The target is a DNA-binding transcriptional regulator of the MarR family from Bacillota, possibly a single domain of the protein. Its binding site spans several helices and neighbouring loops, mixing hydrophobic patches with charged side chains.

Target sequence: MKADNTISKISRIKEYTNKLIVEELINRGYNGLAPSHGDIIAALLKKGEMTKTEISNSICRDRSTVTVLVRKLNELGYLSTRTNEEDSRYSMVFLTEKGKELKEDFIEISEKLYSIQYIGMTEEQIKSFKDGLEMVYDNFKKNNL

Starting binder, a 77-residue minibinder: SNEEIKNFLEKLKKYLEKNPEEITEQMLDDALEIYSAIEDMADGGDDEDDVAEMMDLIEDIMDIIAEALLARRKAQQ

Predicted complex (target, then binder):
Amino acid sequence: MKADNTISKISRIKEYTNKLIVEELINRGYNGLAPSHGDIIAALLKKGEMTKTEISNSICRDRSTVTVLVRKLNELGYLSTRTNEEDSRYSMVFLTEKGKELKEDFIEISEKLYSIQYIGMTEEQIKSFKDGLEMVYDNFKKNNL
Amino acid sequence: SNEEIKNFLEKLKKYLEKNPEEITEQMLDDALEIYSAIEDMADGGDDEDDVAEMMDLIEDIMDIIAEALLARRKAQQ
Repeated sequence: MKADNTISKISRIKEYTNKLIVEELINRGYNGLAPSHGDIIAALLKKGEMTKTEISNSICRDRSTVTVLVRKLNELGYLSTRTNEEDSRYSMVFLTEKGKELKEDFIEISEKLYSIQYIGMTEEQIKSFKDGLEMVYDNFKKNNL
Repeated sequence: SNEEIKNFLEKLKKYLEKNPEEITEQMLDDALEIYSAIEDMADGGDDEDDVAEMMDLIEDIMDIIAEALLARRKAQQ
């Protein structure tokens, strides 16, 4: 029998992770931020300015989804956009000062998540897991298009 | 339908605004599940304006829930 519970476990891991992230944001006094907003903020904290396409690839969501998330974060004052003068289709997204102030809290939340997620794993096991997960993701992406 | 989802979310939002004492930790789990489903609709190419409106509603609901839960934690200090 080839069937296993891998996909079910991935789905549950996402649910546990989302709950932890939102609970940490609530405990730190942040309202209106959902896990996918957090993913965008974290990407911008690490990489600086990004196009919506780059954000889409970073958080594994379609560009249409990124457009909706970016609009909300802009309304909340965490990010803004800058028009590319040579080609307006390549507008850059960047954090405002309000968005940058989240850095320390996001580092702490990320460290808490990391400390739970990889308990009992060596550095080599973590790398193998990440590499395997990337391959599975690519397999589905290539075959479901 | 998207209109049925919007109507449900609007009714839920109004109910929780009027009854914050009924808010539970489980409702945060439920709201996150709804939020995730709306994100999947956006990935599926659903209408961006509909998705944005549904996301605004569920985010407001999550805020109402978060504020109620935070207030209880502070009151128990």

All structures and binding effects here are computed from models of the complex, not measured. The binder meets the target through its second and third helices. Each mutant is made from, and compared with, the current lead, initially the starting binder.

## Mutant 1: positions 67 and 70

What do E67K and L70I, both in binder helix 3, do together?

Result: The predicted effect is positive, and both edits enter the current lead. K67 keeps the glutamate's hydrogen bond to target N31. Whereas L70 only grazes target I26, the branched I70 rests against I26 and N27. Closer packing may help, but neither edit is tested alone.

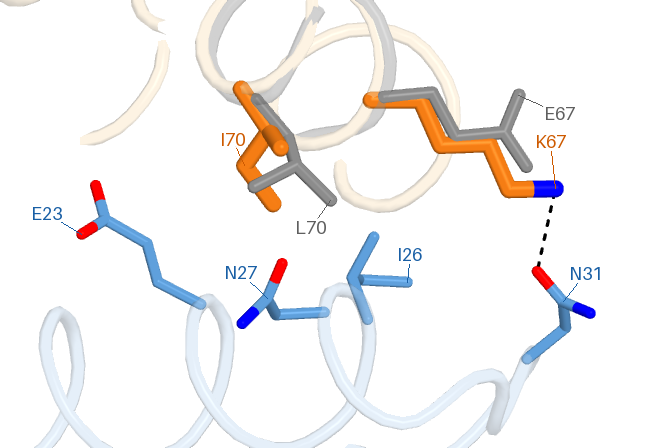
E67K and L70I near target I26, N27 and N31, the old binder overlaid on the new pose, with old side chains gray, new ones orange and target residues blue. Dashes in these pictures mark polar contacts in a single prediction; a bond that most other predictions lack is treated as absent in the text.

## Mutant 2: position 62

How does M62Q, a polar substitution in helix 3, fare?

Result: Predicted binding is about the same, so M62 stays. Both side chains merely brush target A34, perhaps too lightly for polarity to matter.

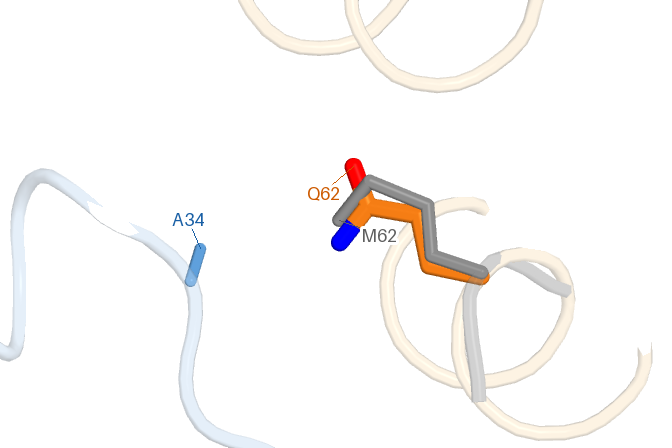
M62Q beside target A34.

## Mutant 3: position 28

What follows from L28M in helix 2?

Result: The modelled interaction is essentially unchanged, and L28 stays. Leucine lies against target K19 and E23, methionine against K19 only. Binder Y35 gains contacts with target P35 and S36, while binder M55 and E59 lose packing on target V68 and H37, respectively. These shifts may cancel.

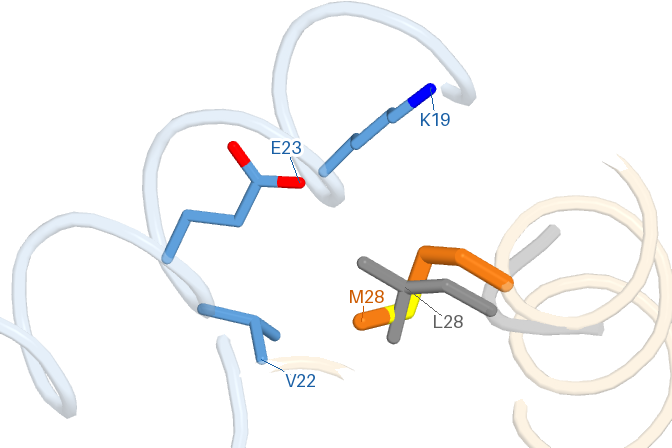
L28M with target K19, V22 and E23.

## Mutant 4: position 66

What does A66N do in helix 3?

Result: It is predicted to weaken binding and is dropped. Both residues touch target I26, but asparagine brings a larger, polar group with no hydrogen bond to the target, probably a poor match for this hydrocarbon surface.

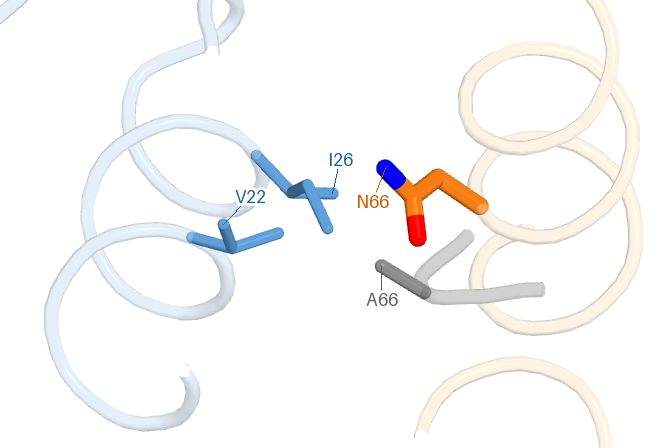
A66N near target V22 and I26.

## Mutant 5: position 66

How does the hydrophobic A66I compare?

Result: This is a poorer predicted binder, so A66 remains. Isoleucine reaches target V22 as well as I26, but binder E59 stops packing against target H37. Room at position 66 may be limited, with extra bulk disturbing the fit farther along the helix.

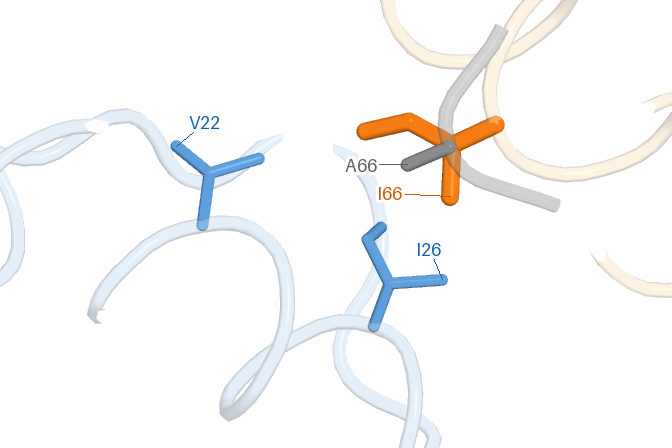
A66I near target V22 and I26.

## Mutant 6: position 70

What happens when I70V shortens this helix 3 side chain?

Result: The predicted effect is neutral, and I70 is kept. Valine still touches target N27 but no longer I26, and binder R73 comes near the like-charged target K19. Reaching I26 from here appears dispensable.

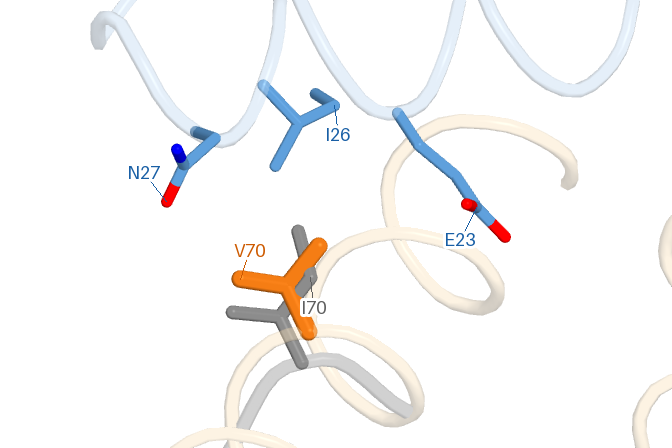
I70V with target E23, I26 and N27.

## Mutant 7: position 63

What is the effect of D63S in helix 3?

Result: Predicted binding holds steady, and D63 stays. Aspartate sits against target I26 and N31 and hydrogen-bonds to the backbone of G32. Serine instead bonds to N31, suggesting that either small polar residue can serve this loop.

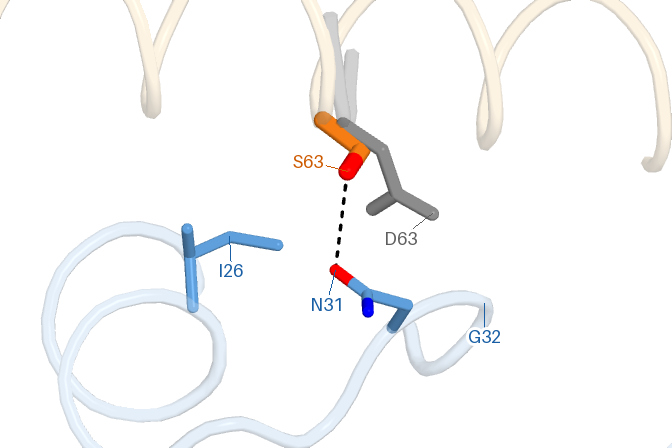
D63S with target I26, N31 and G32.

## Mutant 8: positions 48 and 73

How do E48K and R73L, at opposite ends of helix 3, fare together?

Result: The modelled interaction gets weaker, and neither edit is kept. In the current lead, E48 touches target V68 and R73 forms a salt bridge with target E23. The mutant cannot be placed reliably, so its contacts are unknown. Losing that bridge or putting lysine near target R71 could each be responsible.

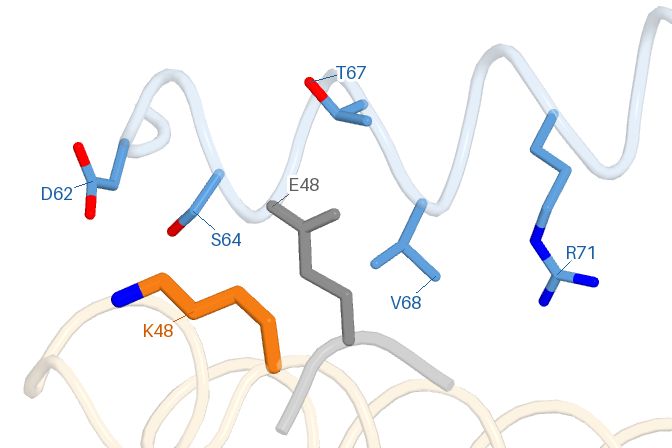
E48K with target residues including S64, V68 and R71.

## Mutant 9: position 39

What does E39W do in helix 2?

Result: The predicted effect is negative, so E39 stays. Glutamate hydrogen-bonds to target S36 and both packs and pairs its charge with R61. The mutant's binding position is uncertain, but a bulky, neutral tryptophan cannot supply that salt bridge and may crowd this polar spot.

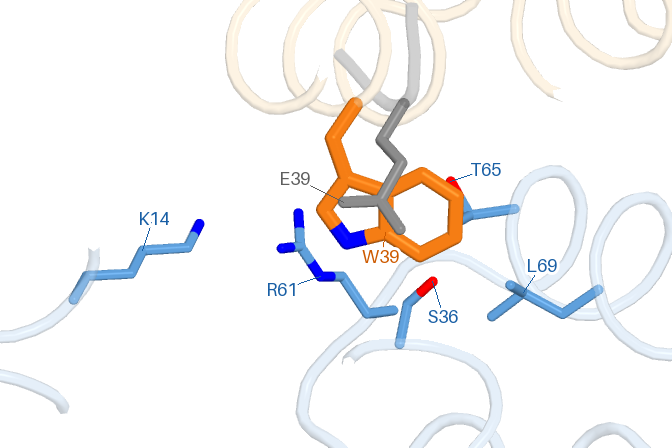
E39W with target residues including S36, R61 and T65.

## Mutant 10: positions 35 and 42

What comes of Y35K and A42K, both in helix 2?

Result: This is a far poorer predicted binder, and both edits are discarded. In the current lead, Y35 rests on target A34, while A42 lies against target T65 and hydrogen-bonds through its backbone to S64. No dependable arrangement emerges for the mutant. Long, charged lysines may suit these close contacts badly, though their separate effects are unknown.

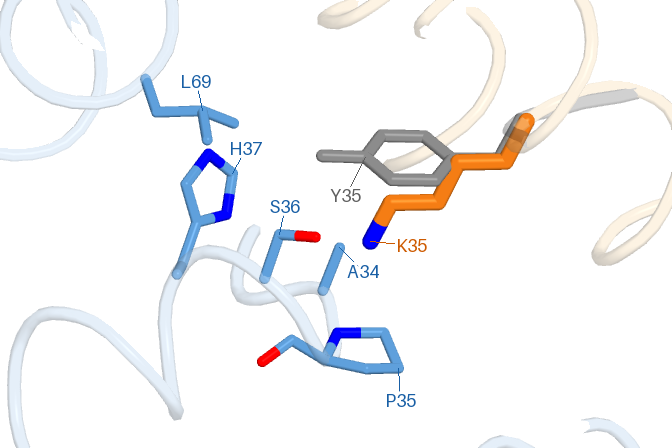
Y35K near target A34, H37 and L69, with the mutant overlaid on the earlier design's pose.

## Mutant 11: position 35

What happens when Y35F removes the tyrosine's hydroxyl?

Result: The edit is predicted to strengthen binding and joins the current lead. The ring keeps its contact with target A34 and now meets L69. Binder E39 adds packing and a backbone hydrogen bond with target T65, and binder E59 reaches target G32. A purely nonpolar ring probably settles more easily into this hydrophobic patch.

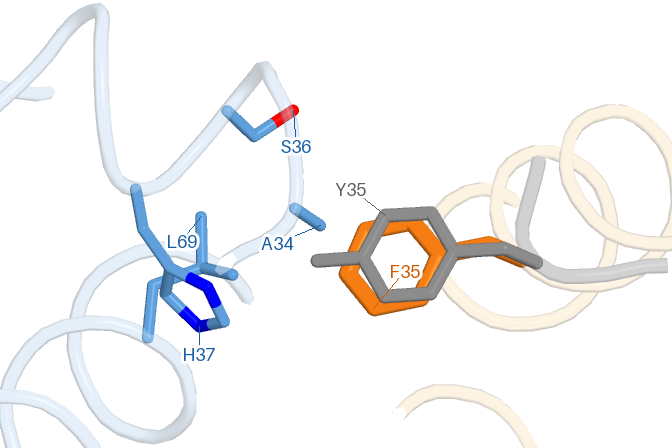
Y35F with target A34, S36, H37 and L69.

## Mutant 12: position 59

How does E59T in helix 3 fare?

Result: The modelled interaction gets much stronger, and T59 is carried forward. Glutamate touches target G32, H37 and K72, with a hydrogen bond to H37 and a salt bridge to K72. Threonine keeps only the G32 contact, but binder F35 now packs against target H37. The shorter side chain may make room for the ring and avoid the cost of partly burying a charge. A salt bridge is not automatically an asset.

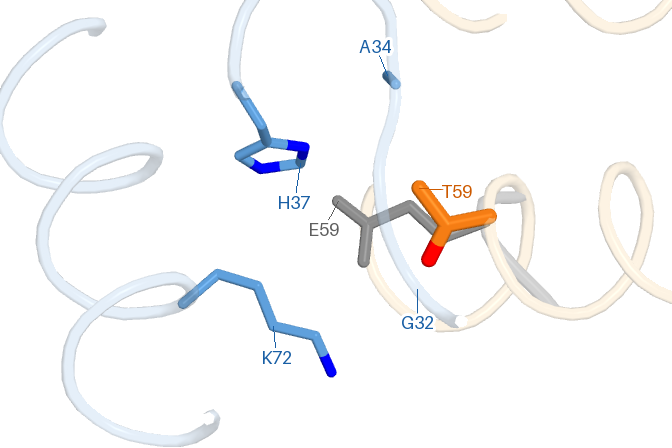
E59T with target G32, A34, H37 and K72.

## Mutant 13: positions 10 and 29

What do E10R in helix 1 and D29T in helix 2 do together?

Result: Predicted binding is much the same, and neither is adopted. Position 10 has no consistent contact with the target before or after. Position 29 trades a salt bridge with target K19 for packing on E15, apparently an affordable exchange in this pairing.

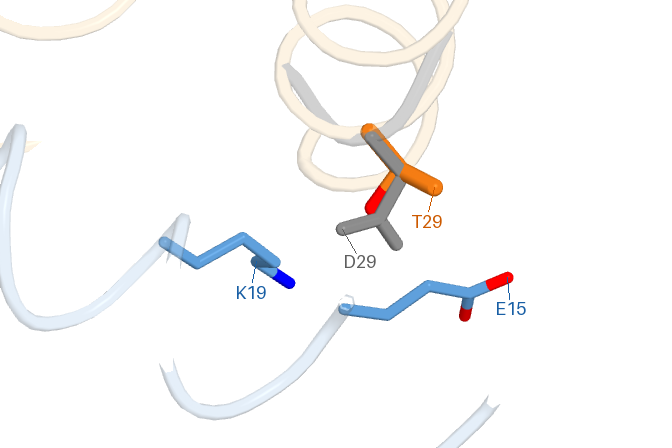
D29T with target E15 and K19.

## Mutant 14: position 28

What does an aromatic ring do in helix 2, with L28Y?

Result: The predicted effect is negative, and L28 remains. Tyrosine retains leucine's contacts with target K19 and E23, adds V22 and hydrogen-bonds to the K19 backbone. However, binder A66 loses touch with target I26, and binder E25 moves away from the like-charged target E23. Since flexible methionine is tolerated here, the rigid ring may be nudging the helices apart.

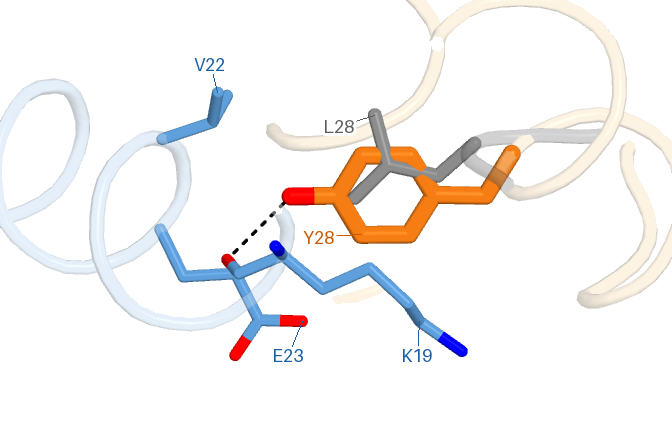
L28Y with target K19, V22 and E23.

## Mutant 15: position 74

What follows from K74Q, near the end of helix 3?

Result: The modelled interaction hardly changes, so K74 stays. Lysine only skims target N27 and glutamine has no lasting contact, consistent with a peripheral position.

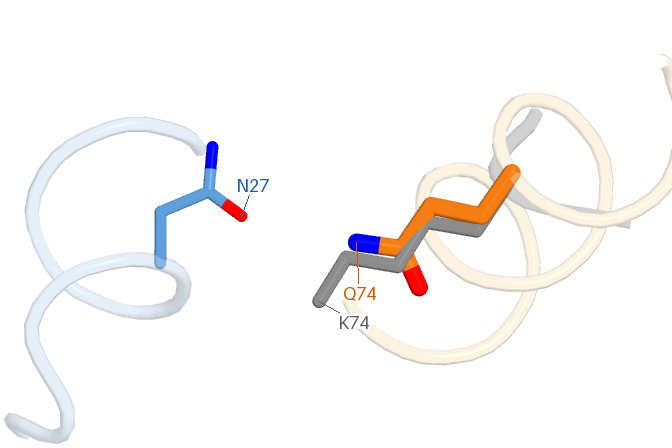
K74Q near target N27.

## Mutant 16: position 43

What happens when D43E lengthens this acid in helix 2?

Result: The mutant is a comparable predicted binder, and D43 is retained. Aspartate forms a salt bridge with target R61 and hydrogen bonds with T65 and the D62 backbone. Glutamate only lies against the like-charged D62. Binder E39 loses packing and D40 its salt bridge with target R61, and binder E25 loses its bridge to target K19. The contacts do not explain why these losses cost so little.

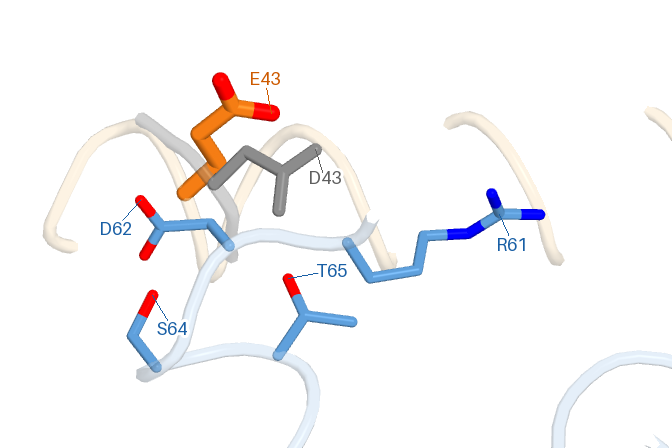
D43E with target R61, D62, S64 and T65.

## Mutant 17: position 49

How does neutralising a helix 3 charge with D49Q fare?

Result: The predicted effect is negligible, and D49 stays. A salt bridge to target R71 becomes a hydrogen bond to the same arginine, so a polar partner seems sufficient.

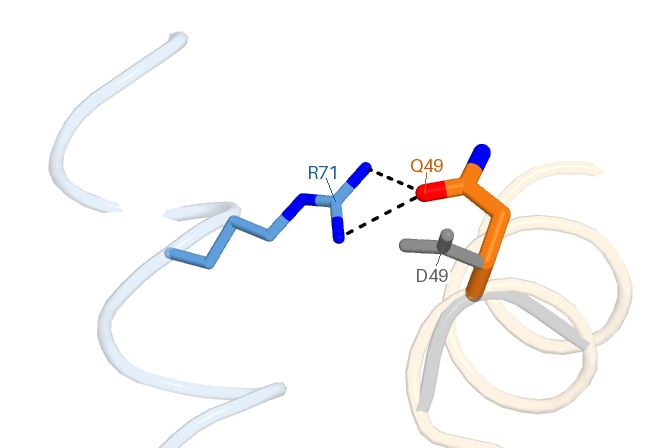
D49Q beside target R71.

## Mutant 18: position 66

What does A66V do in helix 3?

Result: Predicted binding stays level, and A66 is kept. Valine adds target E23 to alanine's contact with I26, while binder D63 and I70 lose their packing on that isoleucine. A modest nonpolar enlargement seems tolerable, although the current lead has changed since asparagine and isoleucine were tried.

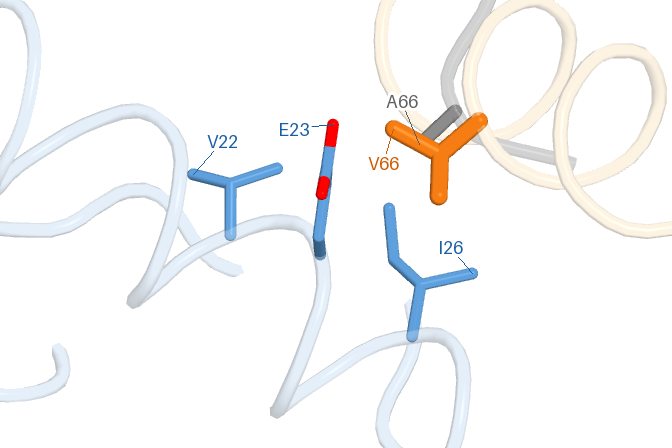
A66V with target V22, E23 and I26.

## Mutant 19: position 52

What is the effect of A52F in helix 3?

Result: The modelled interaction is about as strong as before, so A52 remains. Alanine scarcely reaches target V68 and R71, whereas phenylalanine lies against both and K72. The added contact may be worth little on this largely charged surface.

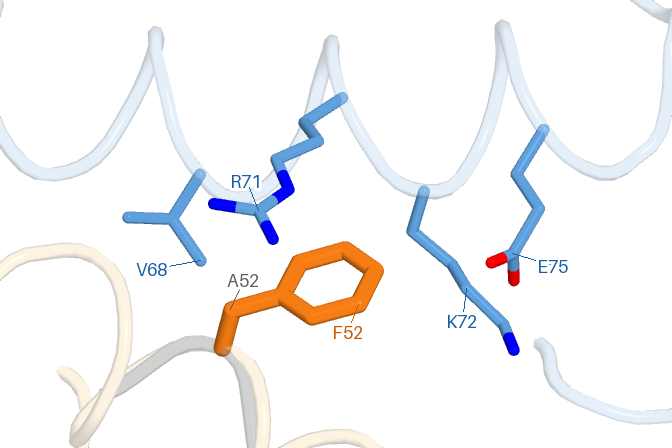
A52F with target V68, R71, K72 and E75.

## The final design

The best design is mutant 12, carrying Y35F, E59T, E67K and L70I. It is a far better predicted binder than the start, with a confidently modelled interface.

Final sequence: SNEEIKNFLEKLKKYLEKNPEEITEQMLDDALEIFSAIEDMADGGDDEDDVAEMMDLITDIMDIIAKALIARRKAQQ

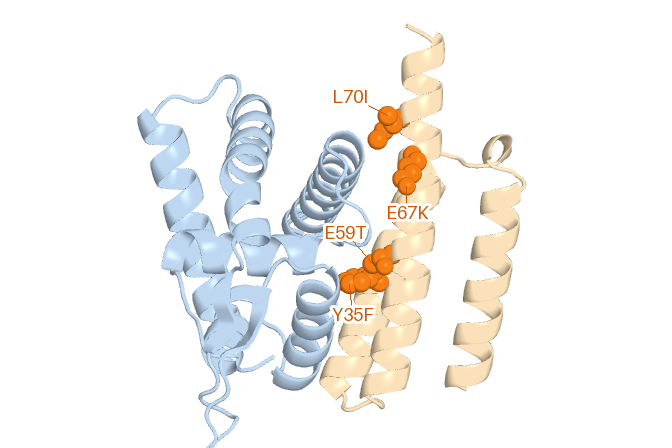
The whole final complex, with the target pale blue, the binder pale orange and side chains that differ from the start as orange spheres.

## What this target wants

The predictions favor a nonpolar centre, with binder F35 against target A34, H37 and L69, and a short, uncharged T59 beside target G32. Binder V51 and M55 cover the patch around target V68, and L32 meets target N18, K19 and P35, though these positions are untested.

Along the target helix bearing K19 and I26, the models prefer leucine or methionine at binder position 28 and alanine or valine at 66. Binder K67 and I70 are favored as a pair, with valine also acceptable at 70, and position 63 accepts aspartate or serine.

Around the rim, the predictions support keeping binder E39 facing target S36 and R61. Binder A42 by target T65, E48 by target R71 and R73 by target E23 are prudent to retain, though each is changed only within a double mutant. The salt bridges from binder positions 29, 43 and 49 look replaceable.

The predictions argue against tyrosine at binder position 28, tryptophan at 39, glutamate at 59, asparagine or isoleucine at 66, and the pairs Y35K with A42K and E48K with R73L. Overall, they favor a close, uncrowded fit over simply adding contacts.